# Editing a nanobody against a Lysobacter DUF952 domain-containing protein

Target, a DUF952 domain-containing protein from Lysobacter: MDNLFRVISAAELALATASGLVPRCPSDERSNCVHLNHRIDVETVANLYFTPDEAPVVLEIRRSDIEEGLAFAPPTEGKPFGQVTLARPNILLTSVVAVHPLDVVQFNSLPTFKFAAGA

Starting nanobody, numbered sequentially along the chain: QVQLVESGGGLVRTGGSLRLSCAASGSIFGDYRFKWYRQAPGLQREWIATITPSGGVAYASSVEGRFTGSRENEETVYLYLNNLEPEDTAVYYCEVLDLDTFKTYWGQGTQVTVSS

Computed backbone of the complex, before any changes:
């Protein structure tokens, strides 16, 4: 049973540390759920939504804490990653089992995130 | 369909400044990632800057410190071109990724010409 992942900014991590809750993003608010990712989609999501000045990190979420309420859907046309949603208002910070770094490399002269954990 | 309007190009002397703009519309949520590119005649298109929905910005090393990208609102971004040099002469393009549909759109480009 594989854990699930979420990319957040350093600012979001600071908010989570203060409140004990992983902050909701605008997409969570619109859908009234929490969005998560499979490990294999983390790099894609990081590169779609973040830049290095935001210093994003990767939260690893204990699946057993969130098993009830998880839903999985395949990517819609053109979407480069599958949908993972959790029917809860928030994820508790205590359900985060690890905070992983993202490496920044240059690829075709673009800063690009790489995620090495969980290979 | 996303519609994309670029503007702000022109002729300027070395050391001068311009502000380019890119406005996107047509997405329900206005959740856009913007990139700026430029292309001089006979050269490959060069990435210049990325502006994310949250306002994060990354720059190519060739322009860092001289160019500034900013997000005016969910649908409009600017690229401020400062201390322009003749080597900055190019057509500047806006690329927009609609993060609801994951479709990419390109503007028609705006010419920047820097005279000696």
């Amino acid at each position: 049973m594989d854990n699930l992942f979420r990319v957040i900014s350093a600012a979001e991590l600071a908010l989570a540390t203060a409140s004990g809750l992983v902050p909701r993003c605008p997409s969570d608010e619109r859908s009234n759920c929490v969005h998560l990712n499979h490990r294999i989609d983390v790099e894609t999501v990081a590169n779609l939504y973040f830049t290095p000045d935001e210093a994003p990190v990767v939260l690893e979420i204990r699946r057993s804490d969130i098993e009830e309420g998880l839903a999985f859907a395949p990517p819609t046309e053109g979407k480069p990653f599958g949908q993972v949603t959790l029917a809860r208002p928030n994820i508790l910070l205590t359900s985060v089992v690890a905070v992983h770094p993202l490496d920044v490399v240059q690829f075709n002269s673009l800063p690009t995130f790489k995620f090495a954990a969980g290979a | 369909q996303v519609q994309l309007v670029e503007s702000g190009g022109g002729l300027v002397r070395t050391g001068g400044s311009l502000r380019l703009s890119c406005a996107a519309s047509g997405s329900i949520f206005g959740d856009y990632r913007f990139k700026w590119y430029r292309q001089a005649p006979g050269l490959q298109r060069e990435w210049i800057a990325t502006i994310t929905p949250s306002g994060g910005v990354a720059y190519a090393s060739s322009v860092e410190g001289r160019f500034t990208g900013s997000r005016e609102n969910e649908e409009t971004v600017y690229l401020y071109l400062n201390n322009l040099e003749p080597e900055d002469t190019a057509v500047y393009y806006c690329e927009v990724l609609d993060l609801d549909t994951f479709k990419t759109y390109w503007g028609q480009g705006t010419q920047v010409t820097v005279s000696s």

All structures and binding outcomes here are computational predictions, and none has been measured.

## 1. What happens with Thr50 to Gln and Phe102 to Asn?

Result: The design ranks far lower than the starting nanobody and yields no reliable complex. Originally, Thr50 in CDR2 only grazes target Thr51, while Phe102 in CDR3 rests against target Leu48, Lys79, Pro80 and Phe81. Small, polar Asn probably suits that largely nonpolar patch poorly, though either edit could be responsible.

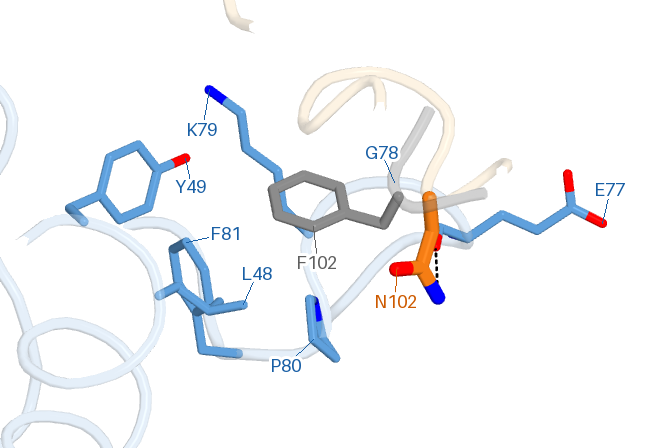
Phe102 to Asn near target Leu48, Lys79, Pro80 and Phe81, with the old side chain gray, the new one orange and target residues blue. In every panel, a dashed line is a polar contact in that particular model; some don't hold up in repeat predictions, and the text doesn't count them.

## 2. How does Gly56 to His fare?

Result: Predicted affinity decreases. Gly56 in CDR2 lightly brushes target Thr51, Asp53 and Glu54. His hydrogen-bonds to Asp53 and leans on Glu54, but neighboring interactions disappear: binder Thr52 leaves target Tyr49, Ser54 loses its hydrogen bond to target Glu54, and Val57 loses its backbone bond to target Thr51. Making room for a side chain seems to unsettle the loop.

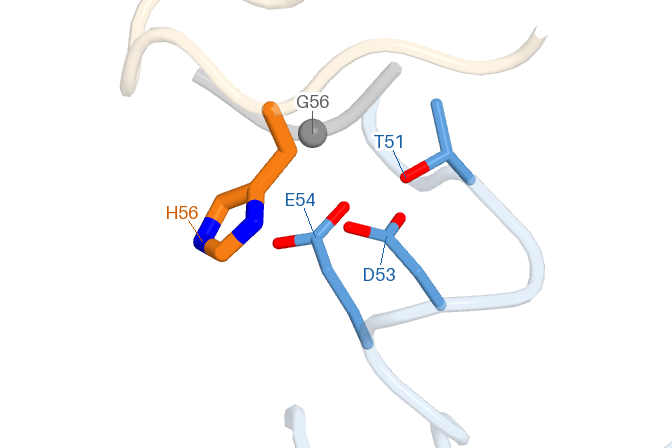
Gly56 to His beside target Thr51, Asp53 and Glu54.

## 3. What does Ser54 to Gly do?

Result: The edit is predicted to be beneficial and is carried into the new running best. Ser54 in CDR2 hydrogen-bonds to target Glu54, whereas Gly hardly reaches it. The contacts do not explain the gain, though glycine's flexible backbone may let the loop sit more comfortably.

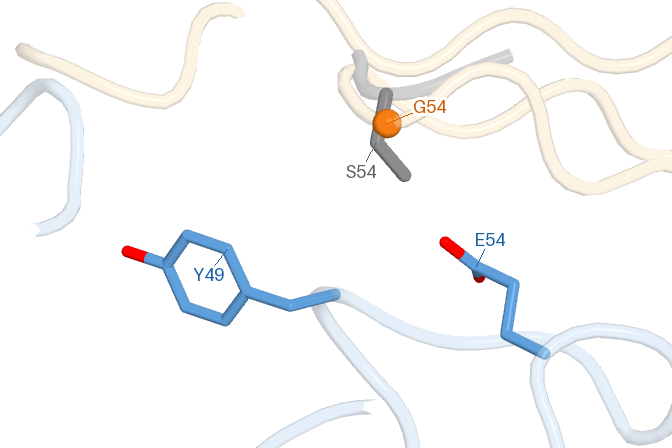
Ser54 to Gly near target Tyr49 and Glu54.

## 4. What about Thr50 to Val, Gly56 to Gln and Leu99 to Phe?

Result: The predicted effect is strongly negative, and the binding mode becomes uncertain. In the running best, Thr50 lies against target Thr51, and Leu99 in CDR3 against target Tyr49. Gln56 may crowd CDR2 as His appears to, but the three edits cannot be separated.

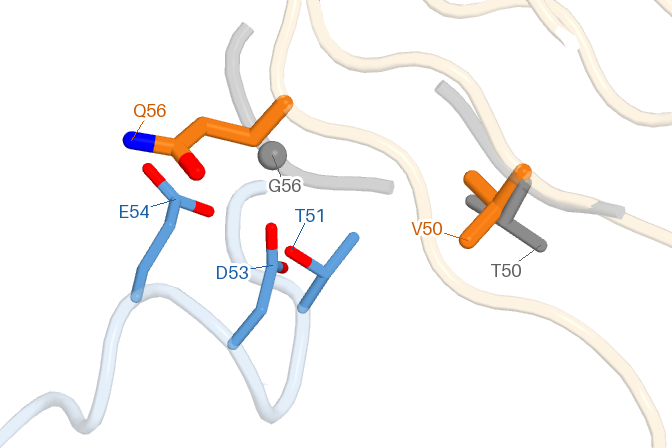
Gly56 to Gln and Thr50 to Val near target Thr51, Asp53 and Glu54.

## 5. Where do Arg33 to Phe, Ala58 to Gln and Phe102 to Met lead?

Result: This design ranks far lower, with no dependable placement on the target. Arg33 in CDR1 originally skims target Asn47 and Leu48, and Ala58 in CDR2 sits against target Thr51. Gln may be too long there, and Met lacks the flat ring that Phe102 offers its patch. No single edit can be blamed.

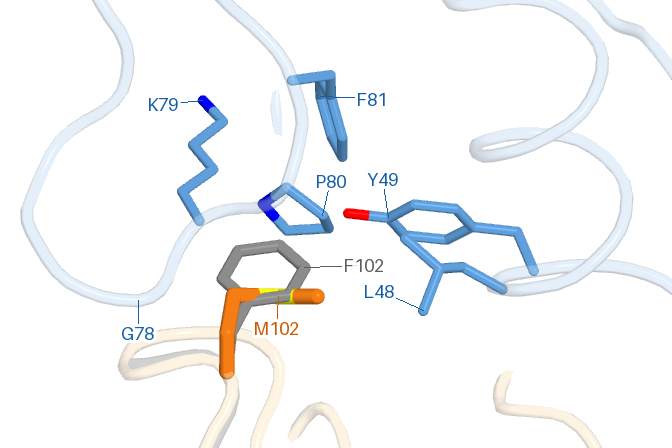
Phe102 to Met, laid onto the earlier design's pose, near target Leu48, Lys79, Pro80 and Phe81.

## 6. What follows from Ile28 to Glu and Phe29 to Trp?

Result: Predicted affinity increases, and both CDR1 edits join the running best. Position 28 has no lasting target contact before or after, and Trp29 lies against target Arg30 as Phe does. Elsewhere, binder Asp31 gains contact with target Pro26, and Asp100 in CDR3 now nestles against Arg30 and forms a salt bridge with it. Trp's broad ring is a natural partner for arginine, although Glu28 may also contribute.

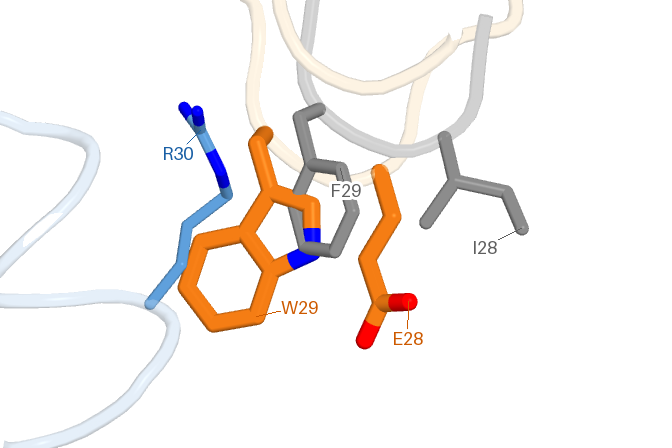
Phe29 to Trp and Ile28 to Glu, with target Arg30.

## 7. How do Trp29 to Phe and Gly54 to Arg compare?

Result: The pair is predicted to diminish binding. Arg54 forms a salt bridge with target Glu12 and touches target Phe50, while Phe29 still meets target Arg30. However, binder Asp31 loses target Pro26, and Asp100 no longer lies snugly against Arg30. Those contacts arrived with Trp29, hinting that the larger ring matters, but Arg54 could carry a cost too.

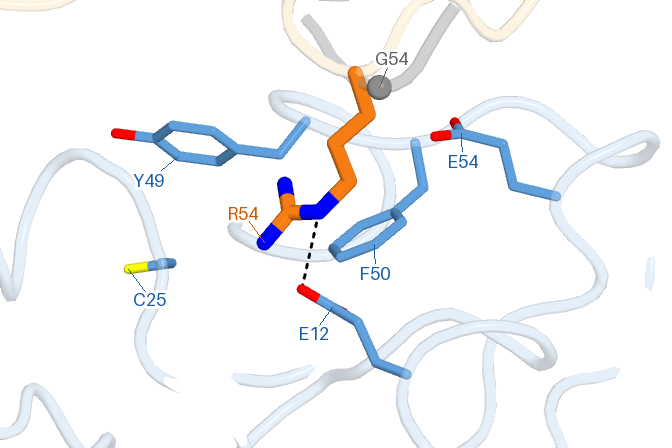
Gly54 to Arg near target Glu12, Phe50 and Glu54.

## 8. What is the effect of Thr52 to Arg and Gly54 to Lys?

Result: Predicted affinity decreases sharply, and no convincing complex emerges. In the running best, Thr52 in CDR2 fits against target Tyr49, Phe50 and Thr51 and hydrogen-bonds to target Glu54. Positive charges might seem suited to that glutamate, but these long side chains probably need more room than the site offers.

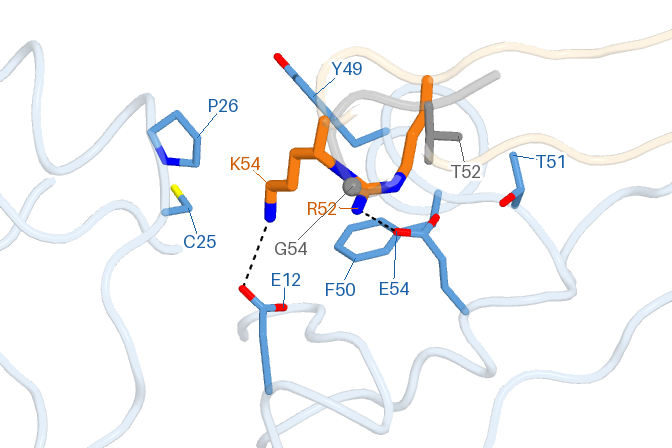
Thr52 to Arg and Gly54 to Lys near target Tyr49, Phe50, Thr51 and Glu54.

## 9. What comes of Thr52 to Trp, Val57 to Thr and Phe102 to Tyr?

Result: The combination is predicted to be highly deleterious, leaving the nanobody's position unresolved. Trp brings a large ring to the close-fitting site at 52, and Tyr adds a hydroxyl at the CDR3 patch, so either could interfere. Val57 in CDR2 bonds to target Thr51 and Asp53 through its backbone, which similarly sized Thr could preserve.

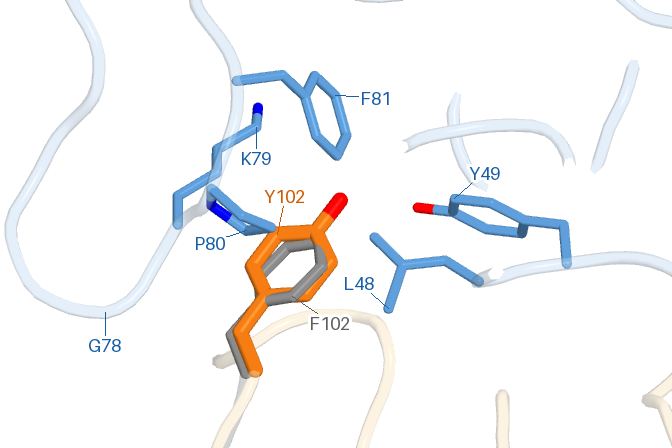
Phe102 to Tyr, laid onto the earlier design's pose, near target Leu48, Lys79, Pro80 and Phe81.

## 10. How does the design respond to Val57 to His and Leu99 to Phe?

Result: It ranks lower. His57 keeps the backbone bonds to target Thr51 and Asp53, Phe99 reaches target Leu48 as well as Tyr49, and framework Trp47 picks up target Ser109. Meanwhile, binder Asp31 loses its close fit with target Pro26 and Arg30, and Thr52 slips off target Thr51. The added bulk may shift the nanobody, trading established contacts for new ones.

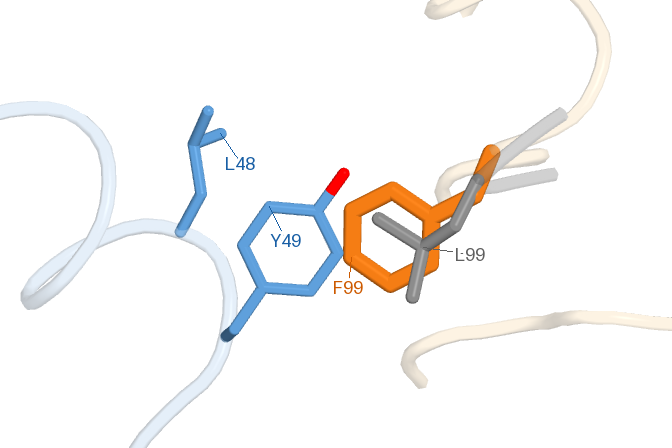
Leu99 to Phe beside target Leu48 and Tyr49.

## 11. What does Gly30 to Leu do?

Result: The edit is predicted to be neutral, so the running best is unchanged. Neither Gly nor Leu at this CDR1 position holds a persistent contact with the target, which probably explains the indifference.

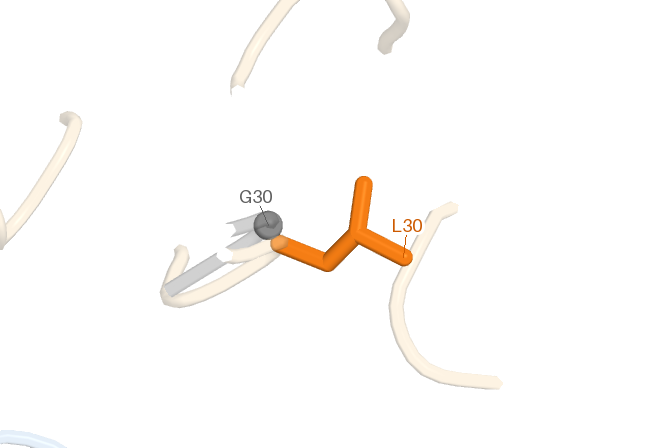
Gly30 to Leu, with no target residue close enough to be drawn.

## 12. What happens with Asp31 to Glu and Phe102 to Ile?

Result: The predicted effect is negative and large. Glu31 retains the salt bridge with target Arg30 but loses Asp's close fit against Pro26 and Arg30, and binder Asp100 loosens from Arg30 too. Ile102 keeps target Leu48, Lys79 and Pro80 and adds Gly78, but gives up Phe81. Binder Leu99 gains a backbone hydrogen bond to target Lys79. Losing the aromatic pairing with Phe81 is a plausible cost, though Glu31 may share the blame.

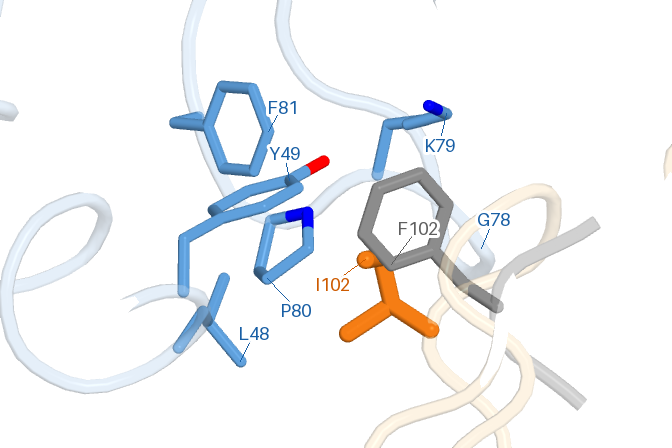
Phe102 to Ile near target Leu48, Gly78, Lys79, Pro80 and Phe81.

## 13. What about Trp29 to Asp, Thr52 to His and Gly54 to Asn?

Result: The design ranks far lower and lacks a trustworthy binding mode. Asp29 offers target Arg30 an opposite charge but removes the ring that lay against it. His52 and Asn54 both enlarge CDR2 near target Glu54. Lost surface and crowding are both possible explanations.

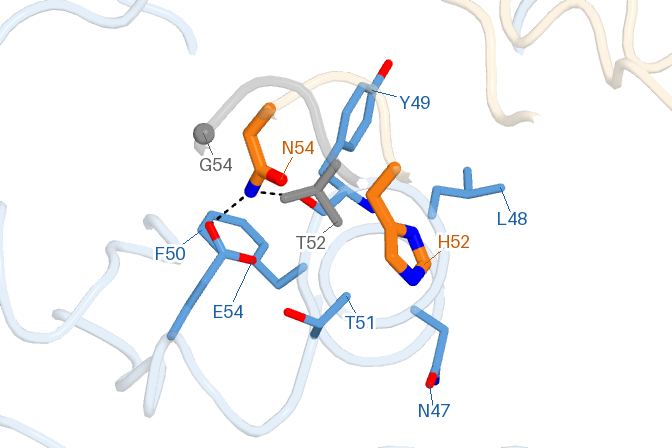
Thr52 to His and Gly54 to Asn near target Tyr49, Phe50, Thr51 and Glu54.

## 14. How do Ala58 to Pro, Asp100 to Thr and Phe102 to Val fare?

Result: They are predicted to diminish binding severely, and the complex cannot be modelled reliably. Pro constrains the backbone beside target Thr51, Thr100 cannot form Asp's salt bridge with target Arg30, and Val102 offers much less surface than Phe. Any of these could matter.

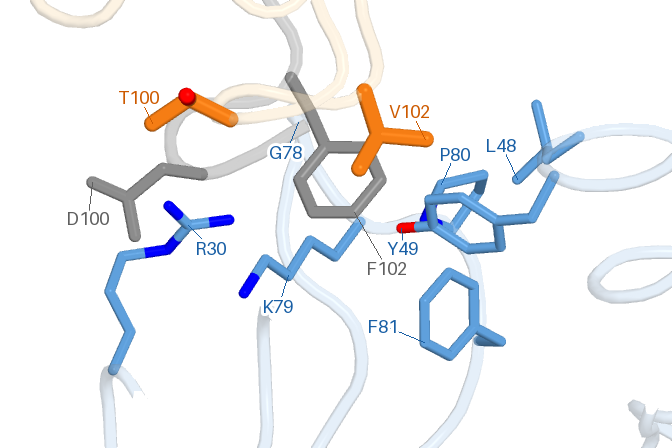
Phe102 to Val and Asp100 to Thr, with target Arg30, Leu48, Pro80 and Phe81.

## 15. What is the effect of Val57 to Thr?

Result: Predicted affinity is essentially unchanged, and Val stays. Thr keeps the backbone bonds to target Thr51 and Asp53 and adds a hydrogen bond to Asp53, which may merely replace bonds to water. This tolerance suggests that the drop in design 9 owes more to Trp52, Tyr102 or both.

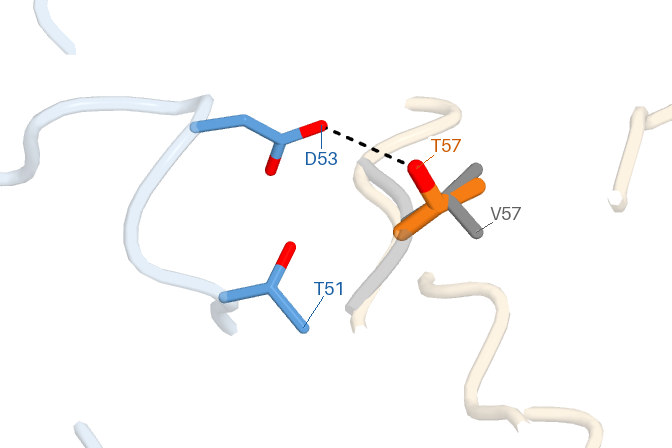
Val57 to Thr beside target Thr51 and Asp53.

## 16. Where do Gly30 to Leu, Asp31 to Ile and Thr52 to Ser lead?

Result: The trio is predicted to boost binding and is carried into the new running best. Leu30 still makes no lasting contact. Ile31 rests on target Pro26, and the salt bridges from binder positions 31 and 100 to target Arg30 both vanish, while Trp29 gains a backbone hydrogen bond to Arg30. Ser52 keeps target Phe50 and the hydrogen bond to Glu54 but releases Tyr49 and Thr51, and binder Pro53 now meets Tyr49.

Nonpolar Ile plausibly suits the proline ring, and smaller Ser may let CDR2 settle. Since Leu30 is neutral alone, these two are the likelier contributors, but neither is isolated.

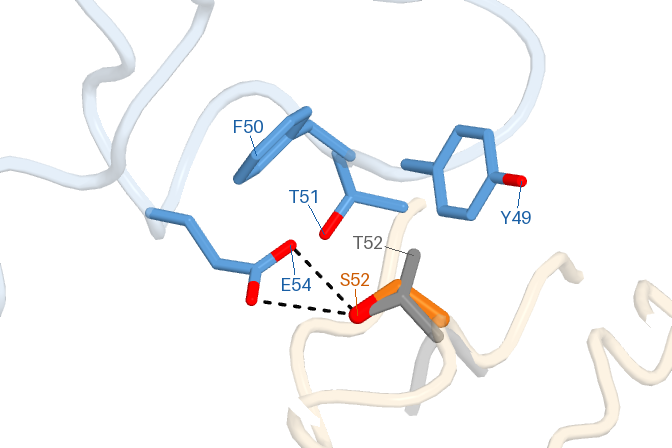
Thr52 to Ser near target Tyr49, Phe50, Thr51 and Glu54.

## 17. What does Gly56 to Leu do?

Result: Predicted affinity decreases steeply, with no credible bound arrangement, so Gly stays. Gly56 sits just off target Thr51, Asp53 and Glu54, where Leu would place nonpolar bulk beside acidic groups. Since polar His also ranks lower, the likelier common cause is limited space or a backbone shape that needs glycine.

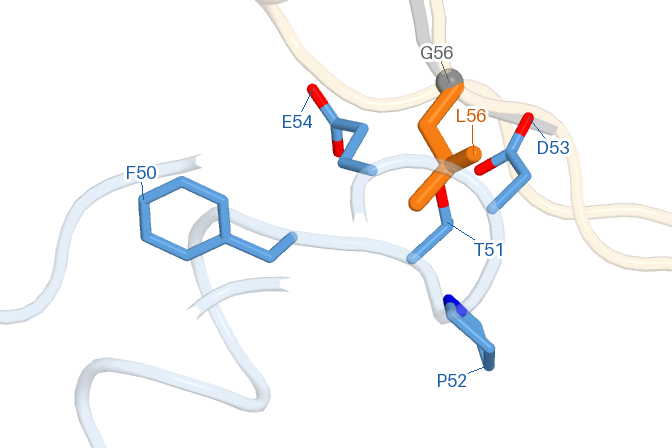
Gly56 to Leu, laid onto the earlier design's pose, near target Thr51, Asp53 and Glu54.

## What this target wants from a binder

Design 16 is the overall best, ranking far higher than the start with a confidently predicted interface. It carries Ile28 to Glu, Phe29 to Trp, Gly30 to Leu, Asp31 to Ile, Thr52 to Ser and Ser54 to Gly.

Final sequence: QVQLVESGGGLVRTGGSLRLSCAASGSEWLIYRFKWYRQAPGLQREWIATISPGGGVAYASSVEGRFTGSRENEETVYLYLNNLEPEDTAVYYCEVLDLDTFKTYWGQGTQVTVSS

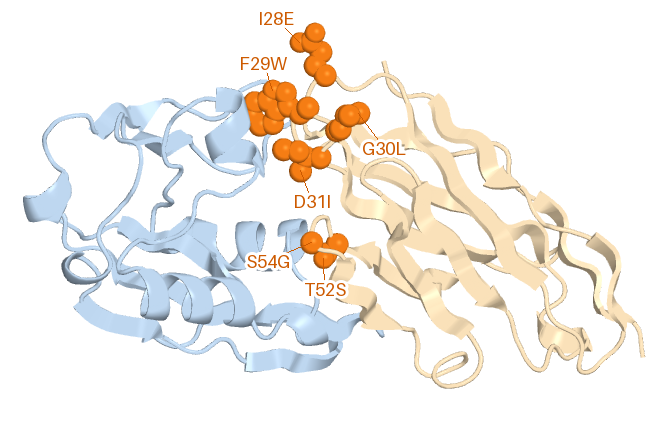
The whole final complex, with the target pale blue, the binder pale orange and side chains that differ from the start as orange spheres.

In CDR1, the predictions favor a large aromatic at 29, against target Ser27 and Arg30, and nonpolar Ile31 on target Pro26. Salt bridges to Arg30 appear dispensable.

In CDR2, they favor compact residues: Ser52 bonding to target Glu54, Pro53 on target Tyr49, Thr50 and Ala58 against target Thr51, and glycine at 54 and 56. Position 57 holds target Thr51 and Asp53 through its backbone and accepts Val or Thr.

In CDR3, they favor keeping Leu99 on target Tyr49 and Phe102 against target Lys79, Pro80 and Phe81. Every design replacing Phe102 ranks far lower, although each includes other edits. Framework Trp47, never varied, covers target Leu110 and Pro111.

The predictions argue against adding bulk at binder positions 52, 54 and 56, and against pursuing an extra hydrogen bond or salt bridge at the expense of the surrounding fit.